Side-chain swaps in an antibody Fv modelled against a PqqD family peptide chaperone

The target was the HPr-rel-A system PqqD family peptide chaperone from Lamprocystis, possibly one domain of it.

Target, whose residues carry no chain prefix: MKGTTPGGDRYLSPADTRVVATWGAESSVYCRRTGDTHLLSILPAELLAMLPPEPTDLETITTRMARSCAQPVTPEWTARIRSMLDELVRLELVDRLPE

Starting Fv, with the heavy (HC) and light (LC) chains each numbered sequentially: VH: EVQLVESGGGLVQPGGSLRLSCAASGYTITSYNSHWVRQAPGKGLEWIGGIQAKKGETIFSPKFKGRFTISADTSKNTAYLQMNSLRAEDTAVYYCARSGIGRYFDYWGQGTLVTVSS VL: DIQMTQSPSSLSASVGDRVTITCRASSSSIISLAHWYQQKPGKAPKLLIYSTVVLQSGVPSRFSGSRSGTDFTLTISSLQPEDFATYYCQQYDYSTSLFTFGQGTKVEIK

This is the structural model for those sequences.
């Protein structure tokens, strides 16, 4: 269901939680918190890379990704970005802070 | 607090060899990729190659394969550029820089000058 | 691999002018993002903008980045004396694993 994340949530990627280990089209990301290594495709990796050091709301993230990828901001785009953020939070590569 | 410091530059004769060092502080080099970028006098930036220090994996610009190697010593938090069979056109300021998942260079060292001259 | 053509190679401008620098990538078949660096004489390059549109911490808001197709643009909305420098774009080619810089654009005071 779209909208299961409360409005106003903010996201950030803590610098001390990951190790970048790869070249190529995919990103191999080691998470220090879980000890797991994840293989991210280009779009989730760029989403992770684009997050600034300060907490950022979903609308801002969605708009920036759309501009970076030359895509329109649509409900389908927003749902796709939200889904990727939710997965990155589940993997503990991104922190979600309720607002 | 993040700092990269290059050293080992100097004057060398054509055909000679030189090893540059990039000492990192404020972070652990196994957490990022380390890169070498050079700039000949009056010219633009030229990426040489990089290393992922955790596994020792390297990538080079095709121009530099064969004469240059990149390595790291994680116990010293230092990356290295070994340059062999140096030529006059290798005269440049050599920078080290780091990248993360976004494949951009967020921190750079001050550079070290290499002069290849008889 | 991606080739970056940066234009103009130099420009002269006055304080307060709007300055636009363009970097054109040779291919649009892969998600491509541009990163922008400022370099002053005798100094190392400094990251200004990453992921095409995101301002690096500490960079003044007069700097902005944008994209249209394979054209990436750095804009300085009102040029300041400290902005006279050389600017470089950079991309990463996911298919070849190569990092590529544009040739640079020197911005000089008129």
């Amino acid at each position: 269901m779209k909208g299961t994340t409360p409005g106003g949530d903010r996201y950030l990627s803590p610098a001390d939680t990951r190790v970048v280990a790869t070249w190529g089209a995919e990103s191999s990301v080691y998470c220090r918190r879980t000890g797991d290594t994840h293989l991210l495709s280009i779009l989730p990796a760029e989403l992770l890379a684009m997050l600034p050091p300060e907490p950022t709301d979903l609308e801002t993230i969605t708009t920036r990704m759309a501009r970076s990828c030359a895509q329109p901001v649509t409900p389908e785009w927003t749902a796709r970005i939200r889904s990727m953020l939710d997965e990155l939070v589940r993997l503990e590569l991104v922190d979600r802070l309720p607002e | 607090e993040v700092q990269l410091v290059e050293s080992g530059g100097g004057l060398v004769q054509p055909g000679g060899s030189l090893r540059l060092s990039c000492a990192a502080s404020g972070y652990t080099i196994t957490s990022y990729n380390s890169h070498w970028v050079r700039q000949a006098p009056g010219k633009g930036l030229e990426w040489i190659g990089g290393i992922q220090a955790k596994k020792g994996e390297t990538i080079f610009s095709p121009k530099f394969k064969g004469r240059f190697t990149i390595s790291a010593d994680t116990s010293k938090n230092t990356a290295y550029l070994q340059m062999n069979s140096l030529r006059a056109e290798d005269t440049a300021v050599y920078y080290c820089a780091r990248s993360g998942i976004g494949r951009y260079f967020d921190y750079w060292g001050q550079g070290t000058l290499v002069t290849v001259s008889s | 691999d991606i080739q970056m053509t940066q234009s103009p190679s130099s420009l002269s401008a006055s304080v307060g002018d709007r300055v636009t620098i363009t970097c054109r990538a040779s291919s649009s078949s892969i998600i491509s993002l541009a990163h922008w660096y400022q370099q002053k004489p005798g100094k190392a390059p400094k990251l200004l903008i990453y992921s095409t549109v995101v301002l690096q911490s500490g960079v003044p808001s007069r700097f902005s980045g944008s994209r249209s197709g394979t054209d990436f643009t750095l804009t300085i909305s009102s040029l300041q004396p400290e902005d006279f420098a050389t600017y470089y774009c950079q991309q990463y080619d996911y298919s070849t694993s190569l990092f590529t810089f544009g040739q640079g654009t020197k911005v000089e005071i008129k």

All structures and changes in binding were computational predictions, and none was measured.

(1) The first variant was HC T30I + HC R103D. HC T30 had grazed V19 and V20, while HC R103 had hydrogen-bonded to S27 and the backbone of G24 and E26. The pair appeared highly detrimental to predicted binding, and the starting design remained the baseline. HC I30 stayed peripheral, but HC D103 lost the hydrogen bonds and lay near E46. Replacing a long, positive donor with a short carboxylate beside another acid was the likelier cause.

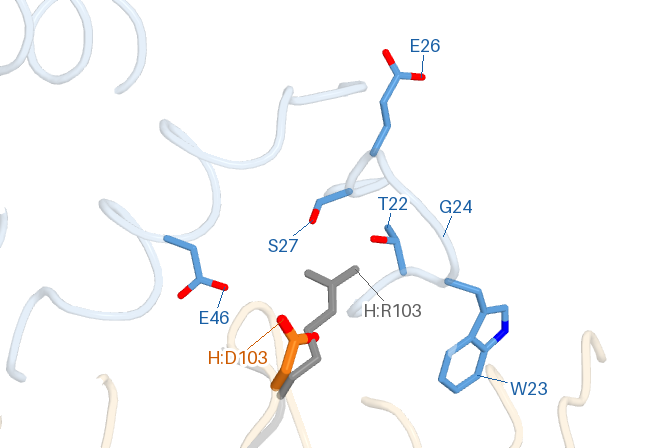
HC R103D near target G24, E26, S27 and E46, with the old side chain gray, the new one orange and target residues blue. Throughout, dashed lines are the polar contacts of just the one model drawn; the text counts only contacts that most of the models share.

(2) In LC Y50D + LC Y94N, two tyrosines were replaced. LC Y50, in the framework, had rested on M50, and LC Y94 had touched A25 and I42 and hydrogen-bonded to E46. The pair amounted to a downgrade in modelled binding and was dropped. LC D50 had no stable partner, while LC N94 kept A25 and I42 and added a backbone bond to A25 but lost E46. Uncovering the hydrophobic M50 may have contributed.

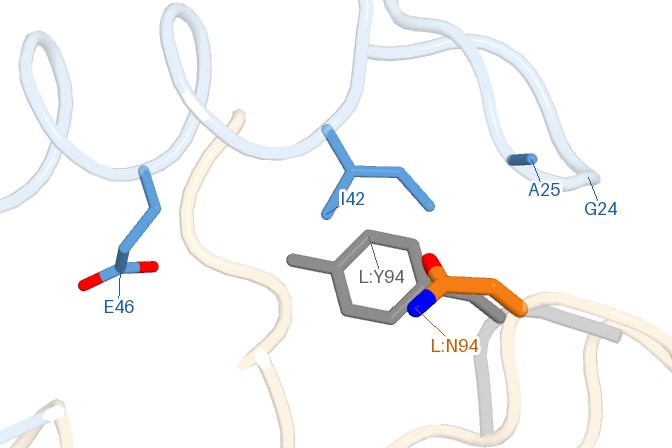
LC Y94N with target A25, I42 and E46.

(3) Next came HC Q52L + HC I101M + LC T52S. The original residues had contacted, respectively, A21 and W23; S27, A45, L48 and A49; and S68. In summary, predicted binding moved in neither direction, and the baseline stood. HC L52 lay against V20, T22 and W23, HC M101 added V19 to the isoleucine's partners, and LC S52 only brushed S68. The flexible methionine apparently suited the same largely nonpolar patch.

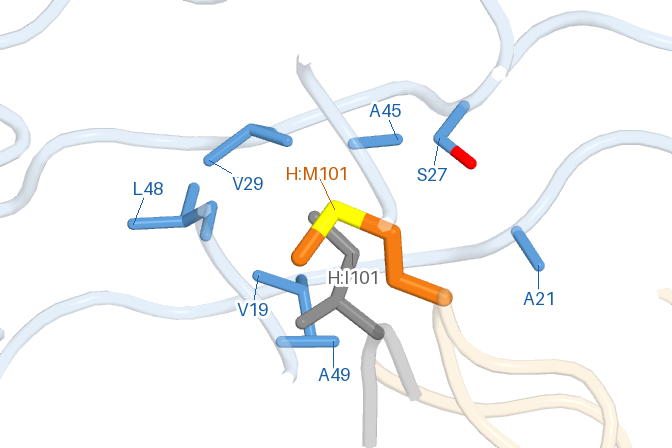
HC I101M with target V19, S27, A45, L48 and A49.

(4) HC T30V + HC I101F changed the threonine at the edge of V19 and V20 and the CDR-H3 isoleucine seated against A45, L48 and A49. The combination was predicted to be very unfavorable for binding and was discarded. HC F101 reached additionally to R18, V29 and L40, but hydrogen bonds from HC R103 to E26 and HC E57 to W23 disappeared. The rigid ring may have displaced its neighbors, although HC T30 had now been replaced in both large losses and could not be excluded.

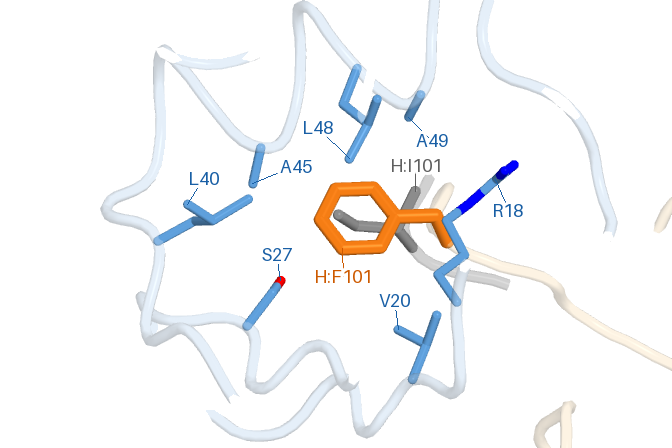
HC I101F with target R18, L40, A45, L48 and A49.

(5) HC S31Y + HC G50L + LC Y94D followed. HC S31 had hydrogen-bonded to R32 and the V20 backbone, HC G50 had skirted W23, and LC Y94 had engaged A25, I42 and E46. In this variant the modelled interaction was preserved, leaving the baseline unchanged. HC Y31 kept the V20 bond and met V19 and Y30, HC L50 reached W23, and LC D94 retained only A25. New heavy-chain packing may have offset the lost tyrosine.

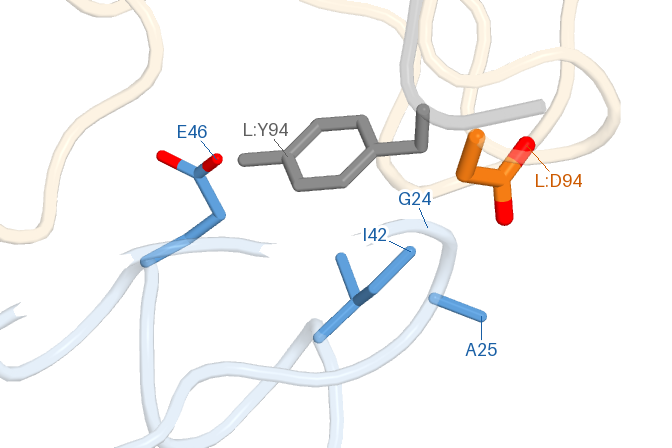
LC Y94D with target A25, I42 and E46.

(6) HC S31D + LC Y94W revisited the serine bonded to V20 and R32 and the tyrosine spanning A25, I42 and E46. The outcome for predicted engagement was an improvement, and the variant became the baseline. HC D31 formed a salt bridge with R32, while LC W94 covered A25 and I42 without bonding to E46. Charge pairing offered a plausible explanation, though neither swap was tested alone.

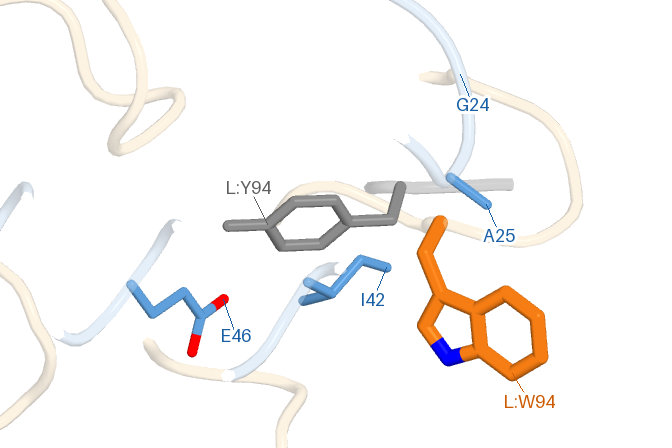
LC Y94W with target A25, I42 and E46.

(7) HC G50A + HC I59P altered two CDR-H2 residues beside W23, which the glycine had grazed and the isoleucine had leaned on. The swaps appeared inconsequential for computed binding and were not kept. Both new side chains touched W23, while HC E57 exchanged its backbone bond there for packing. The tryptophan seemed to accept several nonpolar surroundings.

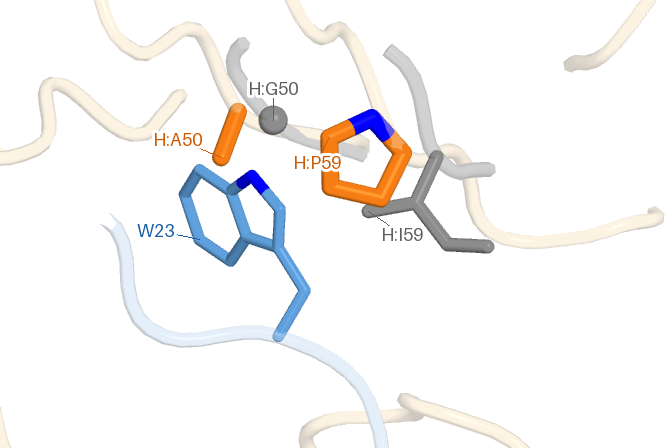
HC I59P + HC G50A around target W23.

(8) LC I31A + LC W94Y shortened the isoleucine touching I42 and L43 and returned the tryptophan over A25 and I42 to tyrosine. This could be regarded as an upgrade to predicted binding, and both swaps entered the baseline. LC A31 still met I42, and LC Y94 regained the E46 hydrogen bond and added a backbone bond to A25. Elsewhere, HC Y104 bonded to the A49 backbone and LC S51 met M50. The restored hydroxyl and a less crowded CDR-L1 may both have helped.

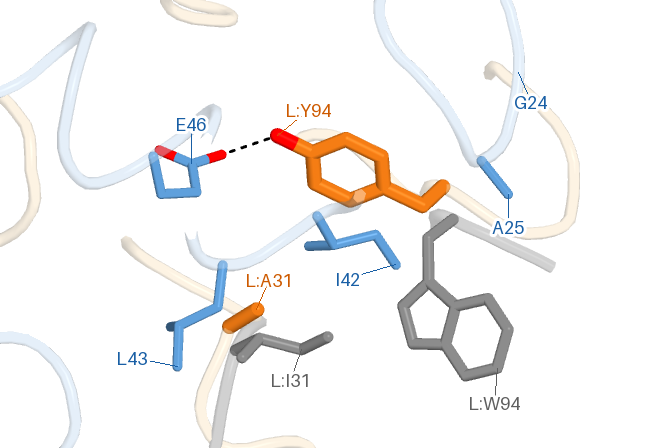
LC W94Y + LC I31A with target A25, I42, L43 and E46.

(9) LC I30L + LC L33E changed CDR-L1, where LC I30 had touched L43 and Q71 and LC L33 had lain against E46, S68 and C69. The direction of predicted binding was downward, so the baseline was retained. LC L30 made no lasting contact. LC E33 hydrogen-bonded to S68 but sat against E46, and repulsion between the carboxylates probably outweighed that bond.

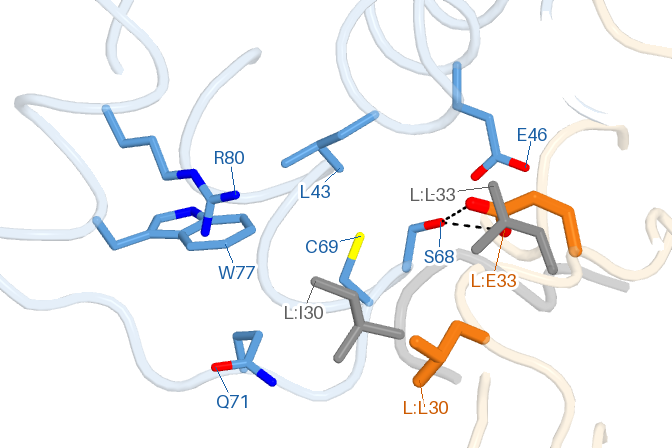
LC L33E + LC I30L with target L43, E46, S68, C69 and Q71.

(10) HC G50S + HC I59N + LC L33D put polar groups in place of two residues bordering W23 and the leucine beside E46, S68 and C69. The set was strongly unfavorable for modelled binding and was rejected. No reliable binding geometry emerged, so new contacts could not be assigned. Another acid near E46 and a less hydrophobic setting for W23 were both possible causes.

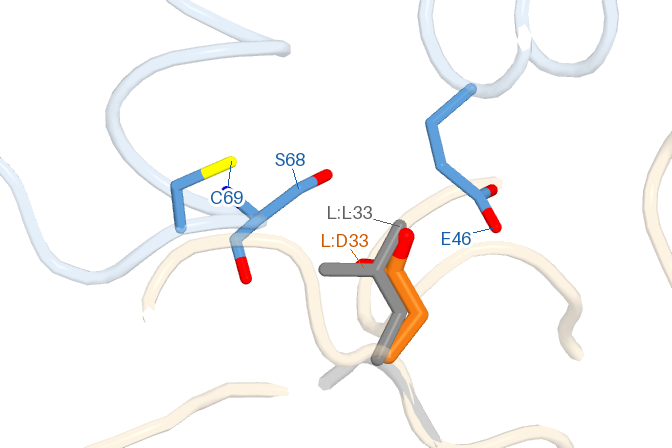
LC L33D, overlaid on the earlier design's pose, with target E46, S68 and C69.

(11) HC G100E + LC F99I replaced a glycine with little contact to V20 and A21 and a phenylalanine resting on W23. The predicted interaction was maintained, and the baseline stayed. HC E100 formed a salt bridge with R18 and touched V20, whereas LC I99 lost W23 and HC Y104 lost its bond to A49. Gains and losses may have cancelled.

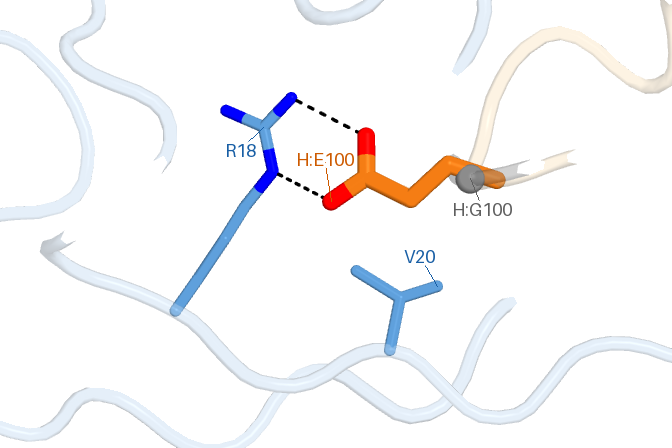
HC G100E with target R18 and V20.

(12) In LC T52D + LC Y94F + LC S97Y, the threonine had touched S68, the tyrosine had engaged A25, I42 and E46, and the serine had bonded to the G24 backbone. The outcome for computed engagement was a large loss, and nothing was carried forward. LC D52 hydrogen-bonded to S68, but LC F94 hardly reached the target, and LC Y97 lay on W23 and G24 without the serine's bond. Since other replacements of LC Y94 had been tolerated, the combined disturbance of CDR-L3 seemed likelier than the missing hydroxyl alone.

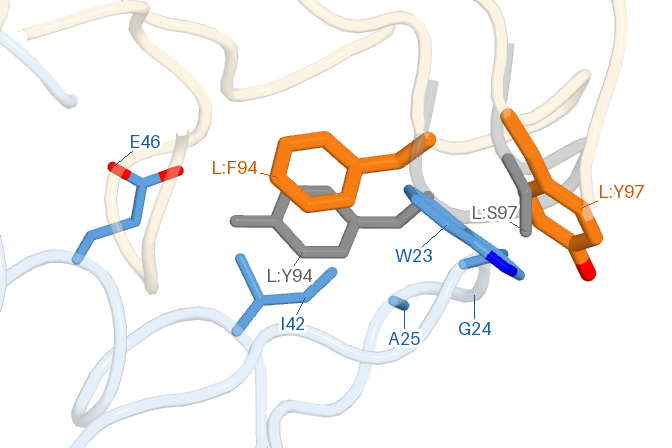
LC Y94F + LC S97Y with target W23, G24, A25, I42 and E46.

(13) HC Q52N + LC I30L made two conservative swaps. The glutamine had touched W23 and bonded to the V20 backbone, and the isoleucine had met L43 and Q71. They appeared to matter little for predicted binding and were not adopted. HC N52 kept W23 and bonded to the A21 backbone instead, while LC L30 contacted C69 and Q71. This tolerance of leucine pointed to LC L33E as the main liability in variant 9.

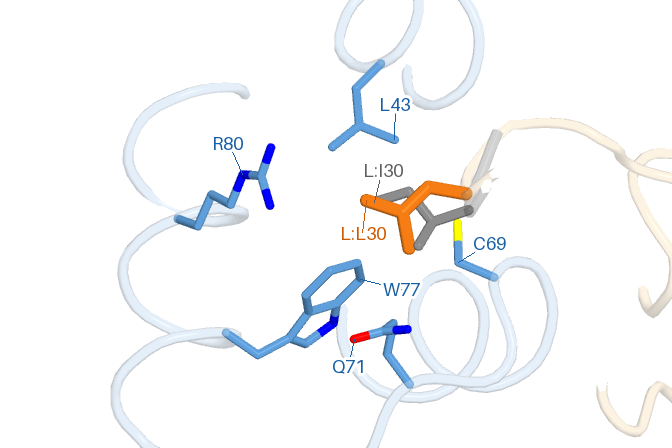
LC I30L with target L43, C69 and Q71.

(14) HC G102S + LC Y92D changed a CDR-H3 glycine just touching A49 and a CDR-L3 tyrosine bonded to the G24 backbone. The pair represented a severe downgrade in predicted binding and was set aside. The complex could not be placed with confidence, leaving no contacts to explain the result. Aspartate could not donate the tyrosine's hydrogen bond, and serine may have crowded the glycine's site.

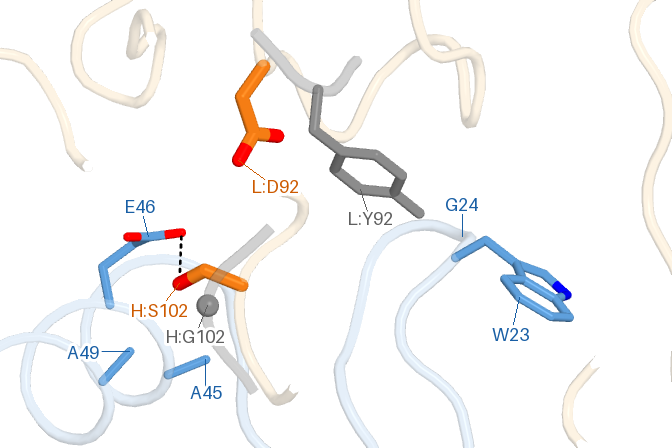
LC Y92D + HC G102S with target G24, E46 and A49.

(15) HC I51L + LC I30F + LC L33P came next. HC I51 had been marginal to W23, LC I30 had touched L43 and Q71, and LC L33 had met E46, S68 and C69. Overall, predicted binding moved upward, and all three swaps joined the baseline. HC L51 remained marginal, but LC F30 spread across L43, C69, Q71 and W77. LC P33 touched only E46, and LC T52 gained a hydrogen bond to S68. The ring's fit to a largely hydrophobic patch was an attractive explanation, though proline may also have stiffened the loop.

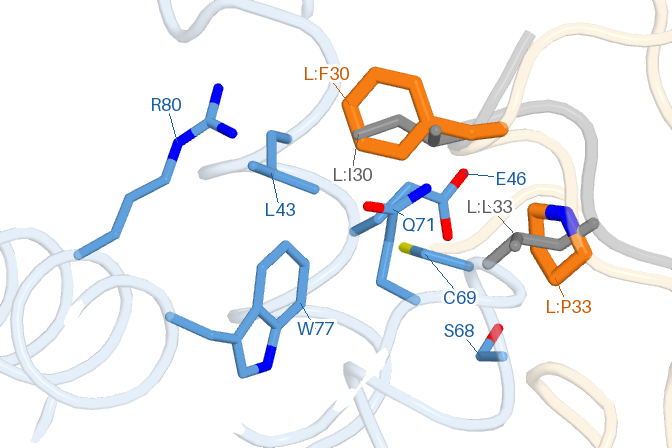
LC I30F + LC L33P with target L43, E46, C69, Q71 and W77.

(16) HC I59F + LC V54D enlarged the isoleucine against W23 and charged a valine at the fringe of M50 and R64. The pair was unfavorable for modelled binding, and the baseline held. LC D54 formed a salt bridge with R64 and HC F59 kept W23, while HC N33, HC H35 and HC E57 lost their contacts with that tryptophan. The same losses had accompanied the neutral variant 5, so the contacts did not fully explain the decline.

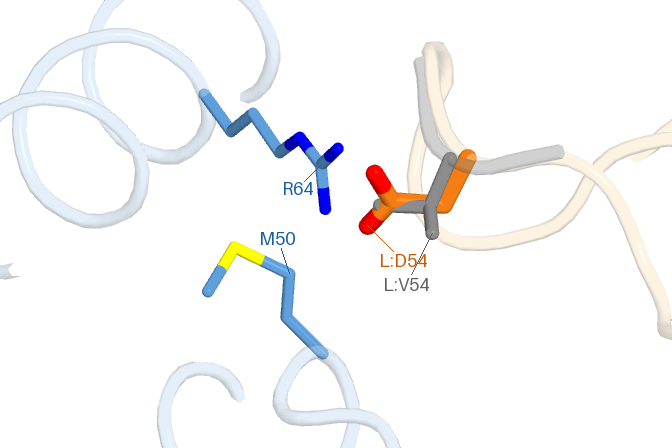
LC V54D with target M50 and R64.

(17) HC D31G + HC E57D + HC G100D redistributed acidic groups. HC D31 had paired with R32 and bonded to V20, HC E57 had made a backbone bond to W23, and HC G100 had grazed V20 and A21. In this variant the computed interaction was essentially preserved, and the swaps were not retained. HC G31 kept only the V20 backbone bond, HC D57 hardly touched W23, and HC D100 paired with R18. One salt bridge may have substituted for the other.

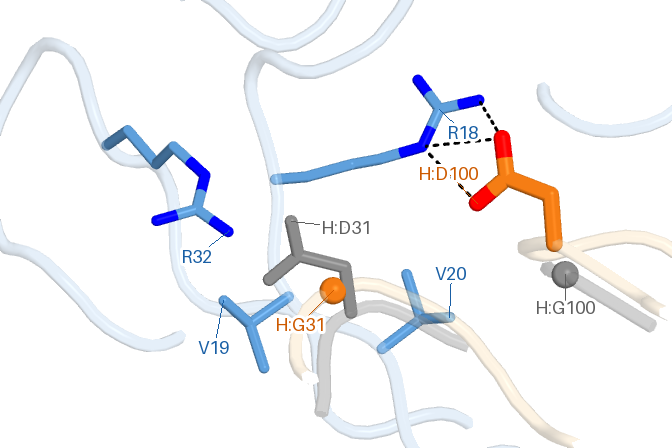
HC D31G + HC G100D with target R18, V20 and R32.

(18) HC D31E + HC Q52D + LC S51Y changed the aspartate engaging V20 and R32, the glutamine against W23, and the serine that touched M50 and made a backbone bond to S68. The outcome for predicted engagement was a large loss, and the baseline was kept. The binder shifted on the target: HC E31 and LC Y51 had no stable partners, HC D52 paired with R67, and LC F30 lost C69 and Q71. The tyrosine may have been too large for the serine's site, but the shift obscured individual effects.

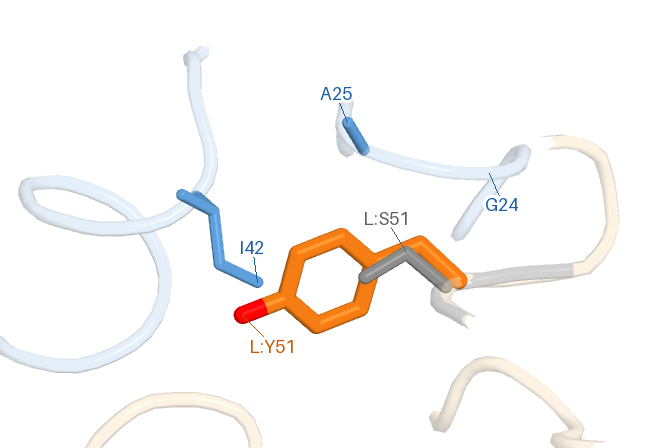
LC S51Y, with the old binder overlaid on the new pose, and target G24, A25 and I42.

The best design was variant 15, carrying HC S31D + HC I51L + LC I30F + LC I31A + LC L33P. Its interface was modelled with confidence, and its predicted binding was far better than that of the starting Fv.

Final sequence: VH: EVQLVESGGGLVQPGGSLRLSCAASGYTITDYNSHWVRQAPGKGLEWIGGLQAKKGETIFSPKFKGRFTISADTSKNTAYLQMNSLRAEDTAVYYCARSGIGRYFDYWGQGTLVTVSS VL: DIQMTQSPSSLSASVGDRVTITCRASSSSFASPAHWYQQKPGKAPKLLIYSTVVLQSGVPSRFSGSRSGTDFTLTISSLQPEDFATYYCQQYDYSTSLFTFGQGTKVEIK

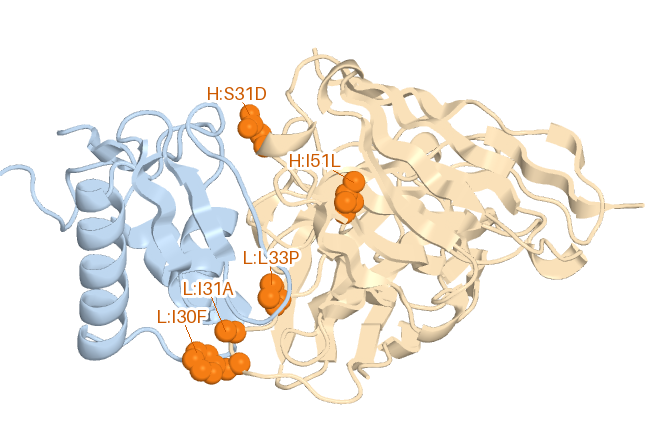
The final complex, with the target pale blue, the binder pale orange and side chains differing from the start as orange spheres.

The predictions favored a binder that surrounded W23 and offered hydrogen-bond donors to the loop containing it. HC N33, HC H35, HC Q52, HC I59 and LC F99 enclosed the tryptophan, with some tolerance for substitution. HC R103, LC Y92 and LC S97 bonded to the loop backbone, and every variant that replaced one of them fared far worse, although always alongside other swaps.

On the helices, the predictions favored an aliphatic or flexible side chain at HC 101 against A45, L48 and A49, and an aromatic ring at LC 30 against L43, C69, Q71 and W77. Tyrosines suited LC 50 over M50 and LC 94 between A25, I42 and E46, while small residues at LC 51 and LC 52 fitted beside S68. An acid at HC 31 complemented R32, but variants with new salt bridges to R18 or R64 brought no net gain.

The clearest feature to avoid was negative charge near E46, at LC 33 or HC 103. Bulky rings at HC 101 or LC 51, and hydrophobic replacements for HC T30, also accompanied large predicted losses, though their separate effects remained unresolved.